# Substitutions at the interface of a minibinder and a DUF309 protein

The binder covers a largely helical surface of a DUF309 domain-containing protein from Acaryochloridaceae, where a patch of leucine, isoleucine and phenylalanine side chains is bordered by polar and charged groups. The 75-residue minibinder meets it with helices 2 and 3. Every binding verdict here comes from a prediction about the interface, and the structures are likewise computed rather than measured.

Target sequence: MDELPPAFWQGVEEFNQGQYYACHDTLEALWMEATDPPKSLYQGFLQVAVACYHLGNKNWQGAVILLGEGIGRLQSYEPEFAGLDIETFVDVSANLLECLQKHGPEQVAIFSQLVLPAHQQSESASQDVSLMNRLTLLPKITTVE

Starting binder: SEAEKLRKELLEKAEEAYEYFKEKQDNGEEVTVSDVRDKLLEIAKGMNIPKNLENEEMPLFLDIVIQLYKRLQRQ

Here is the predicted structure of the unmutated complex.
Amino acid sequence: MDELPPAFWQGVEEFNQGQYYACHDTLEALWMEATDPPKSLYQGFLQVAVACYHLGNKNWQGAVILLGEGIGRLQSYEPEFAGLDIETFVDVSANLLECLQKHGPEQVAIFSQLVLPAHQQSESASQDVSLMNRLTLLPKITTVE
Amino acid sequence: SEAEKLRKELLEKAEEAYEYFKEKQDNGEEVTVSDVRDKLLEIAKGMNIPKNLENEEMPLFLDIVIQLYKRLQRQ
């Protein structure tokens, strides 16, 4: 198994808690010193994190551009890399991108409401996280199994 | 196919959810997009969607949420 550094898992936690700018800072630091295979992985995740940050600030164009770029980088790691479920992350991210493009920039305020921490999660942290990832509206960085 | 049946069932239940939220609005209650999301997630959990179909059959759950909310805003 490839091992990812502890700082990466800090970035994962930040991403999954909706702390997207903190996730960006954490993954950028890793990306700056990394080589592939993980270099493009870090960049792909950080781009999606910044996209979600832009979406929370009602910046439709920034969200769309960075989602597309992040998805493109992460597709090379599908279906899984280093124990990470890349396929699910890319699928949910692509669904978000498709919906943003379908509804256009005039609907960005609706999407921004879904990105805010109080609105990202259901009322409980149930064990049915896999279904929640597929049916929730934002990507989460999860492991296989 | 079973996939098409599940999608059709979700859309039918989304229509029921629309009527539910429309009644709340008519009574002066505020309905947010998060309220719509949470109701539809509750419905989806109750459908017991098979894991082998989750990825393929529910790709645009967000689209259903957004379209339903937009319909409520046009009232």
């Amino acid at each position: 198994m490839d091992e990812l550094p502890p700082a990466f898992w800090q970035g994962v936690e930040e991403f999954n808690q909706g702390q997207y700018y903190a996730c960006h800072d954490t993954l950028e630091a890793l990306w700056m010193e990394a080589t592939d295979p993980p270099k493009s992985l870090y960049q792909g995740f950080l781009q999606v994190a910044v996209a979600c940050y832009h979406l929370g600030n009602k910046n439709w164009q920034g969200a769309v551009i960075l989602l597309g770029e992040g998805i493109g980088r992460l597709q090379s790691y599908e279906p899984e890399f280093a124990g990470l479920d890349i396929e699910t992350f890319v699928d949910v991210s692509a669904n978000l991108l498709e919906c943003l493009q379908k509804h256009g920039p005039e609907q960005v305020a609706i999407f921004s409401q879904l990105v805010l921490p109080a609105h990202q999660q259901s009322e409980s942290a149930s064990q049915d996280v896999s279904l929640m990832n597929r049916l929730t509206l934002l990507p989460k960085i999860t492991t296989v199994e | 196919s079973e996939a098409e049946k599940l999608r059709k069932e979700l859309l039918e239940k989304a229509e029921e959810a629309y009527e539910y939220f429309k009644e709340k609005q008519d009574n002066g209650e505020e309905v947010t997009v998060s309220d719509v999301r949470d109701k539809l997630l509750e419905i989806a959990k109750g459908m017991n969607i098979p894991k082998n179909l989750e990825n393929e059959e529910m790709p645009l759950f967000l689209d259903i949420v957004i379209q339903l909310y937009k319909r409520l805003q046009r009232q």

Each mutant is built on and compared with the incumbent, the best design up to that point.

## The polar edge at target Lys102 and His103

The first substitution is binder Asp63 to Gln. The aspartate forms a salt bridge with target Lys102 and a hydrogen bond with His103. The mutant is predicted to be a far worse binder than the incumbent. It cannot be placed reliably on the target, which suggests that a neutral amide does not replace the charge pair.

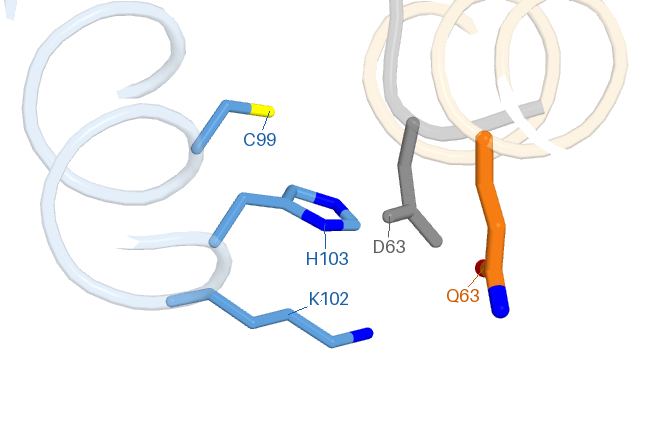
Asp63 to Gln near target Cys99, Lys102 and His103, with the old side chain gray, the new one orange and target residues blue. Here and below, any dashes link polar atoms that lie close in one sampled model; the text counts only contacts that most of the models share.

Binder Asp63 to Arg alters the same contacts. In the prediction, it renders the binder far less potent than the incumbent. No dependable pose emerges, plausibly because a positive charge now faces target Lys102.

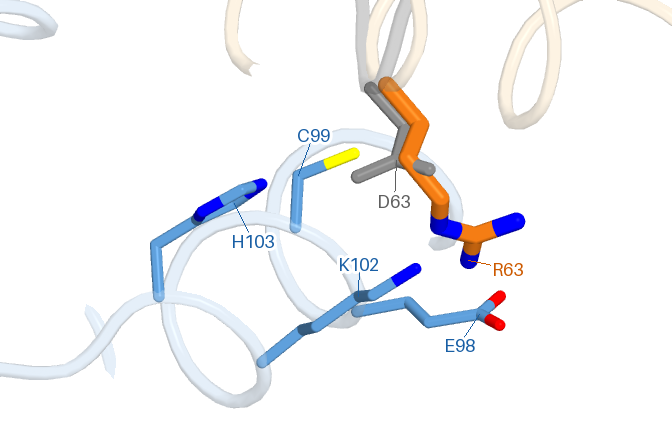
Asp63 to Arg, overlaid on the earlier pose, with target Glu98, Lys102 and His103.

## The nonpolar patch and its borders

Binder Val33 to Tyr is paired with Asn55 to Asp. The valine rests against target Ile110, Gln113 and Leu114, and the asparagine hydrogen-bonds to target Asp91. Placed in the incumbent, the pair shifts predicted binding very unfavorably. The pose is uncertain; crowding by the ring or repulsion between the aspartates could be responsible.

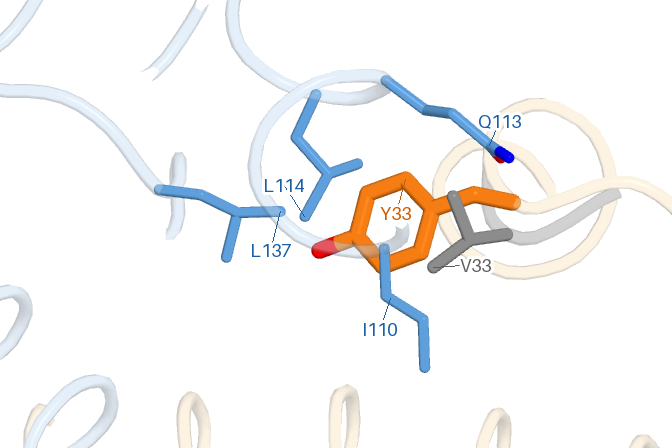
Val33 to Tyr, overlaid on the earlier pose, with target Ile110, Gln113 and Leu114.

The next mutant combines Val33 to Glu, beside target Ile110 and Leu114, with Leu62 to Arg. Binder Leu62 sits against target Leu96, Cys99, Phe111 and Leu137. As modelled, this looks like a far worse binder than the incumbent. Its placement is unresolved, and either charge may be costly to bury against nonpolar side chains.

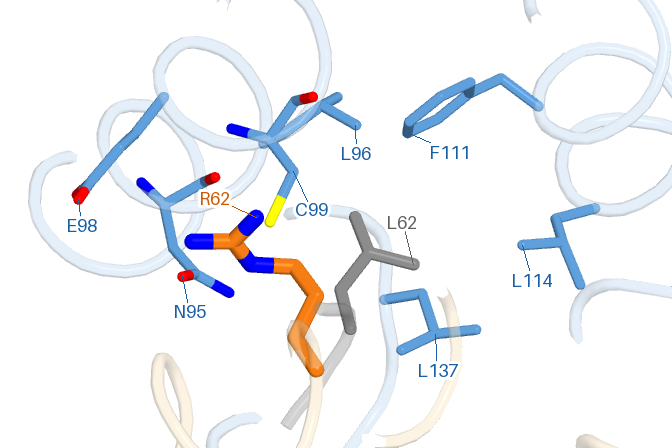
Leu62 to Arg, overlaid on the earlier pose, with target Leu96, Cys99, Phe111 and Leu137.

Binder Arg37 to Glu comes with Leu62 to Gln. The arginine lies along target Leu114 and Leu137, sharing the latter with binder Leu62. The mutant is expected to bind far less avidly than the incumbent. No clear pose results, perhaps because both substitutions withdraw hydrocarbon from the patch.

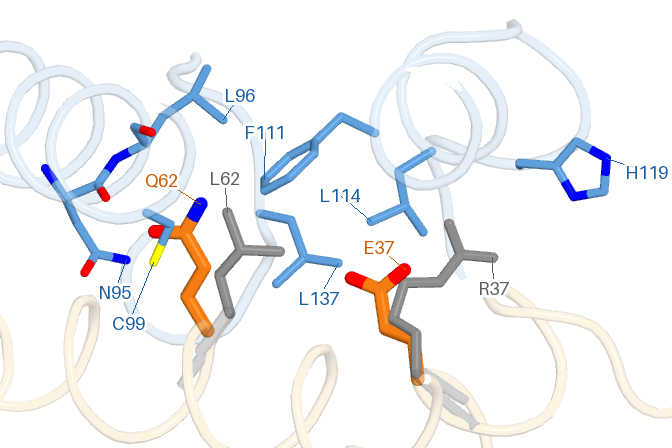
Leu62 to Gln and Arg37 to Glu, overlaid on the earlier pose, with target Leu96, Phe111, Leu114 and Leu137.

Binder Arg37 to Phe changes only the side chain lying on target Leu114 and Leu137. Carrying it, the binder is predicted to be much weaker than the incumbent. The complex is poorly defined. Hydrophobicity alone seems insufficient, and a rigid ring may not fit where a flexible chain does.

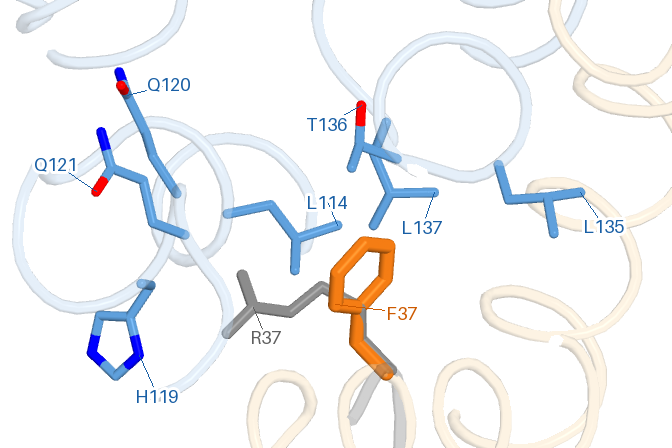
Arg37 to Phe, overlaid on the earlier pose, with target Leu114, His119 and Leu137.

Binder Arg37 to Asp acts on the same leucine contacts. The mutant is computed to be a far worse binder than the incumbent. It has no trustworthy pose; aspartate probably lacks the reach to cover the leucines, and it also reverses the charge.

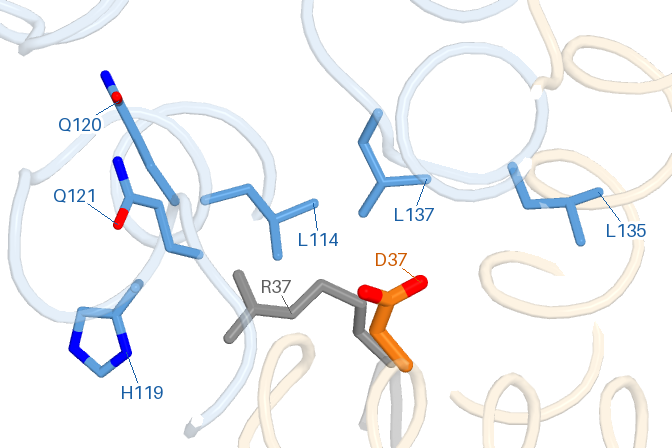
Arg37 to Asp, overlaid on the earlier pose, with target Leu114, His119 and Leu137.

Binder Leu62 to Arg now appears alone, at the contact with target Leu96, Cys99, Phe111 and Leu137. It is predicted to make the binder less potent than the incumbent. The placement is again doubtful, consistent with a nonpolar site that accommodates charge poorly.

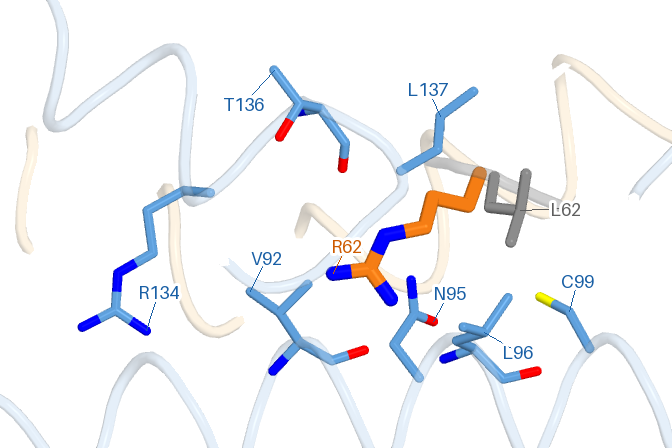
Leu62 to Arg, overlaid on the earlier pose, with target Leu96, Cys99 and Leu137.

Binder Val33 to Tyr is also taken singly, where valine meets target Ile110, Gln113 and Leu114. In the incumbent, it shifts modelled binding sharply for the worse. No reliable pose is found. Tyrosine thus suffices for a large loss without the change at binder position 55, probably through its bulk.

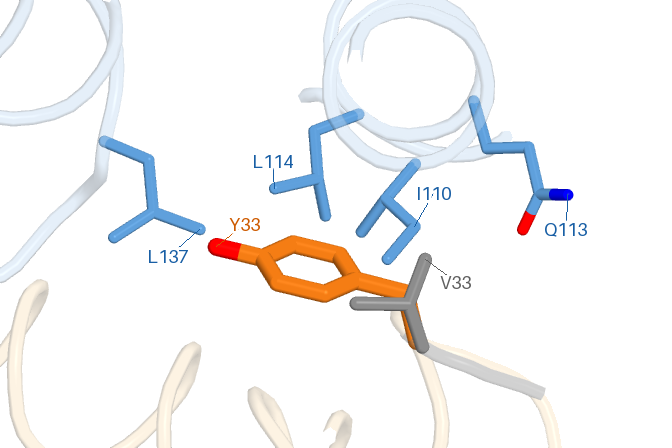
Val33 to Tyr alone, overlaid on the earlier pose, with target Ile110, Gln113 and Leu114.

Binder Ser34 to Ile and Arg37 to Lys are made together in helix 2. The serine only grazes target Gln113, while the arginine covers target Leu114 and Leu137. In the prediction, this mutant looks like a better binder than the incumbent, and it takes over that role. Ile34 meets target Leu114 and His119, and Lys37 keeps both leucine contacts while hydrogen-bonding to the His119 backbone. Binder Glu54 and Met58 lose touch with target Leu131 and Leu135, respectively. The added nonpolar surface may explain the gain, although neither substitution is isolated.

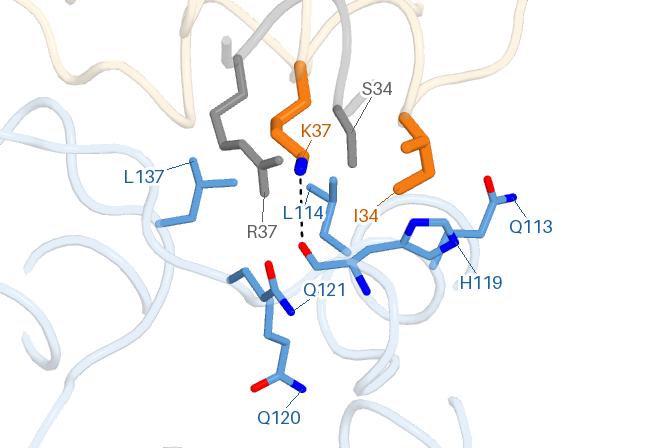
Ser34 to Ile and Arg37 to Lys, with target Gln113, Leu114, His119 and Leu137.

Binder Leu62 to Arg is repeated in this background, replacing the leucine that began against target Leu96 and Cys99. With it, the binder is expected to be far weaker than the incumbent. The pose is once more unsettled, suggesting that the new helix 2 contacts cannot offset a charge in the patch.

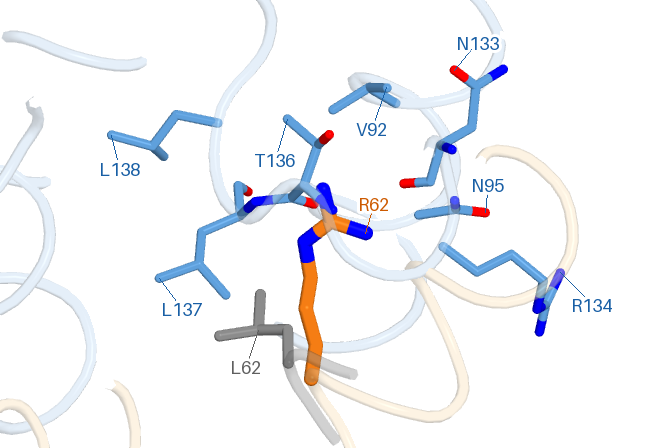
Leu62 to Arg, overlaid on the earlier pose, with target Val92, Asn95, Arg134 and Leu137.

The next mutant carries Lys37 to Arg and Lys45 to Arg. Binder Lys37 touches target Leu114, Leu137 and the His119 backbone, while Lys45 hydrogen-bonds to the backbone of target Glu123. The mutant is predicted to be a better binder than the incumbent, and both substitutions are kept. The restored Arg37 makes the same contacts as the lysine, and Arg45 has no persistent partner on the target, so the contacts do not explain the gain.

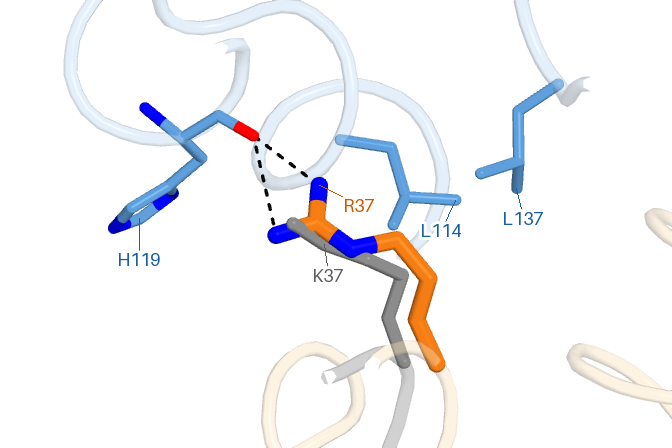
Lys37 to Arg, with target Leu114, His119 and Leu137.

## Contacts along binder helices 3 and 2

Binder Pro59 to Lys replaces a helix 3 residue that just brushes target Leu135. By computation, it renders the binder more potent than the incumbent, and it is carried forward. The Lys59 backbone hydrogen-bonds to target Asn95. Removing proline frees a backbone amide and may regularize the helix, so the benefit need not come from the charge.

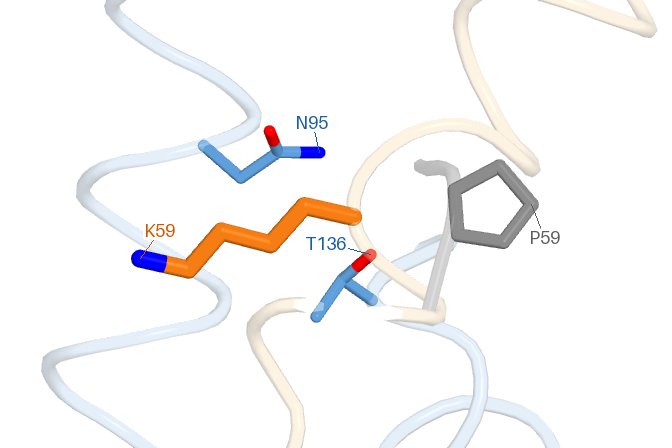
Pro59 to Lys, with the old binder overlaid on the new pose, near target Asn95 and Thr136.

Binder Phe61 to Met exchanges a ring that leans on target Leu135 and Leu137. Introduced into the incumbent, it shifts predicted binding favorably and is retained. Met61 keeps only Leu137, and the pose moves. Binder Val33, Arg37 and Leu41 gain contacts with target Leu114, Thr136 and Leu135, respectively. Meanwhile Arg37 leaves target Leu114 and His119, and binder Ile49 loses a backbone hydrogen bond to target Arg134. The slimmer, flexible side chain may let the helices settle more comfortably.

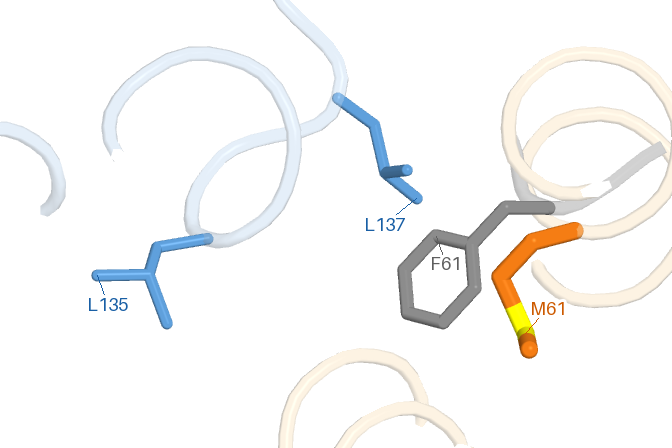
Phe61 to Met, with target Leu135 and Leu137.

Binder Met58 to Glu changes a side chain nestled among target Val92, Asn133, Arg134 and Leu137. The mutant is expected to bind far less avidly than the incumbent. Glu58 retains only Leu137. Binder Arg37 regains target Leu114, but the salt bridge from binder Glu54 to target Arg134 and the hydrogen bond from binder Lys70 to target His103 disappear. Despite the nearby arginine, the site appears to need nonpolar packing.

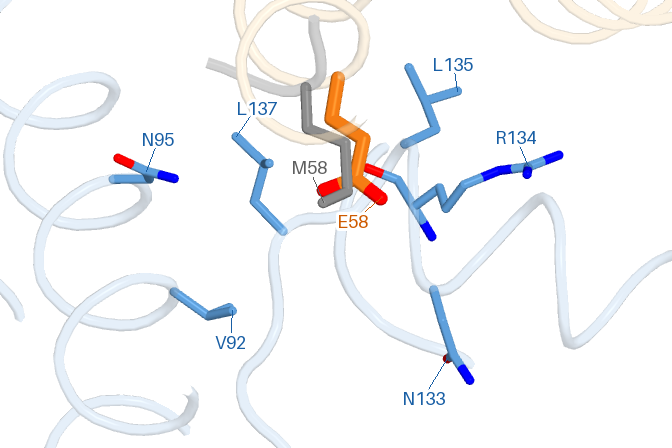
Met58 to Glu, with target Val92, Asn133, Arg134 and Leu137.

Binder Met58 to Phe alters the same set of contacts. Carrying it, the binder is predicted to be weaker than the incumbent. The ring reaches target Val92, Arg134, Leu135 and Leu137, and binder Arg37 trades target Thr136 for Leu114 and the His119 backbone. Binder Glu57 and Lys59 lose their respective salt bridges to target Arg134 and Glu98, while binder Asp38 approaches the like-charged target Glu123. The ring probably preserves packing at the expense of the surrounding charge pairs.

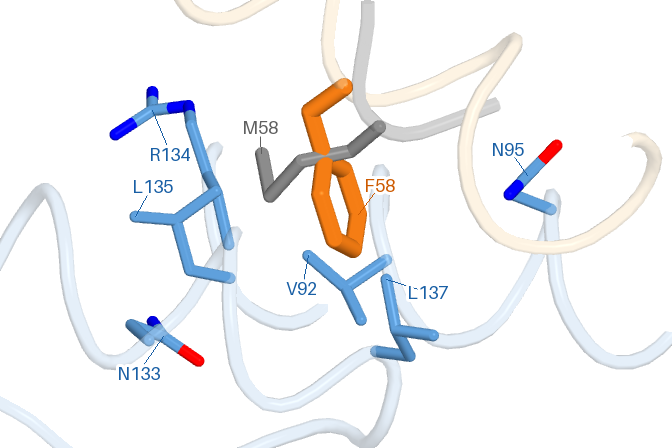
Met58 to Phe, with target Val92, Arg134, Leu135 and Leu137.

Binder Val33 to Leu lengthens the helix 2 side chain that meets target Ile110, Gln113 and Leu114. As modelled, the mutant looks like a worse binder than the incumbent. Leu33 keeps the same partners, but binder Ile34 no longer packs against target Leu114, nor binder Glu54 against target Arg134. The extra length may hold the surfaces slightly apart.

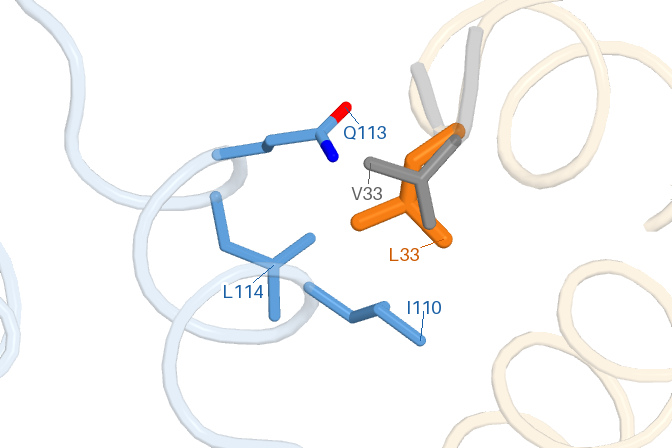
Val33 to Leu, with target Ile110, Gln113 and Leu114.

## The interface as a whole

The best design carries Ser34 to Ile, Lys45 to Arg, Pro59 to Lys and Phe61 to Met. It is predicted to bind far better than the starting design, and its interface is modelled with confidence.

Final binder: SEAEKLRKELLEKAEEAYEYFKEKQDNGEEVTVIDVRDKLLEIARGMNIPKNLENEEMKLMLDIVIQLYKRLQRQ

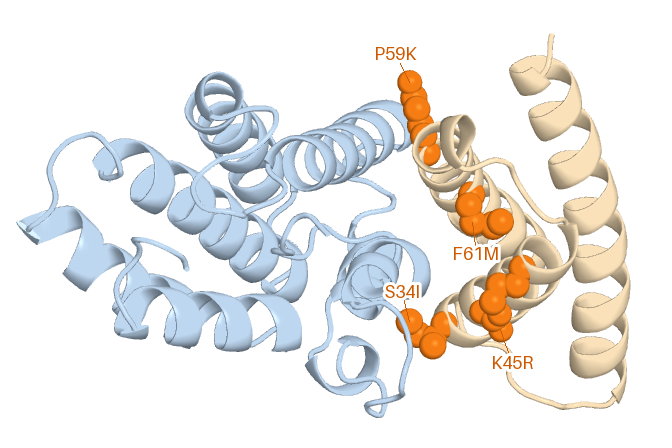
The final complex, with the target pale blue, the binder pale orange and side chains that differ from the start as orange spheres.

The predictions favor a closely fitted nonpolar center: binder Leu62 against target Leu96 and Cys99, flexible methionines at binder positions 58 and 61 around target Leu137, and a compact Val33 against target Ile110 and Leu114. Binder Ile34 extends this surface, although its separate contribution is unknown. Binder position 37 suits a long, flexible, positive side chain, and position 59 does better with lysine than with proline.

At the rim, the predictions favor complementary charge, most clearly binder Asp63 opposite target Lys102 and His103. The final model also pairs binder Glu54 and Glu57 with target Arg134, and binder Lys59 with target Glu98. The binder changes to avoid, by these predictions, are larger residues at 33, phenylalanine or an acid at 37, glutamate or phenylalanine at 58, arginine at 62 and loss of the carboxylate at 63.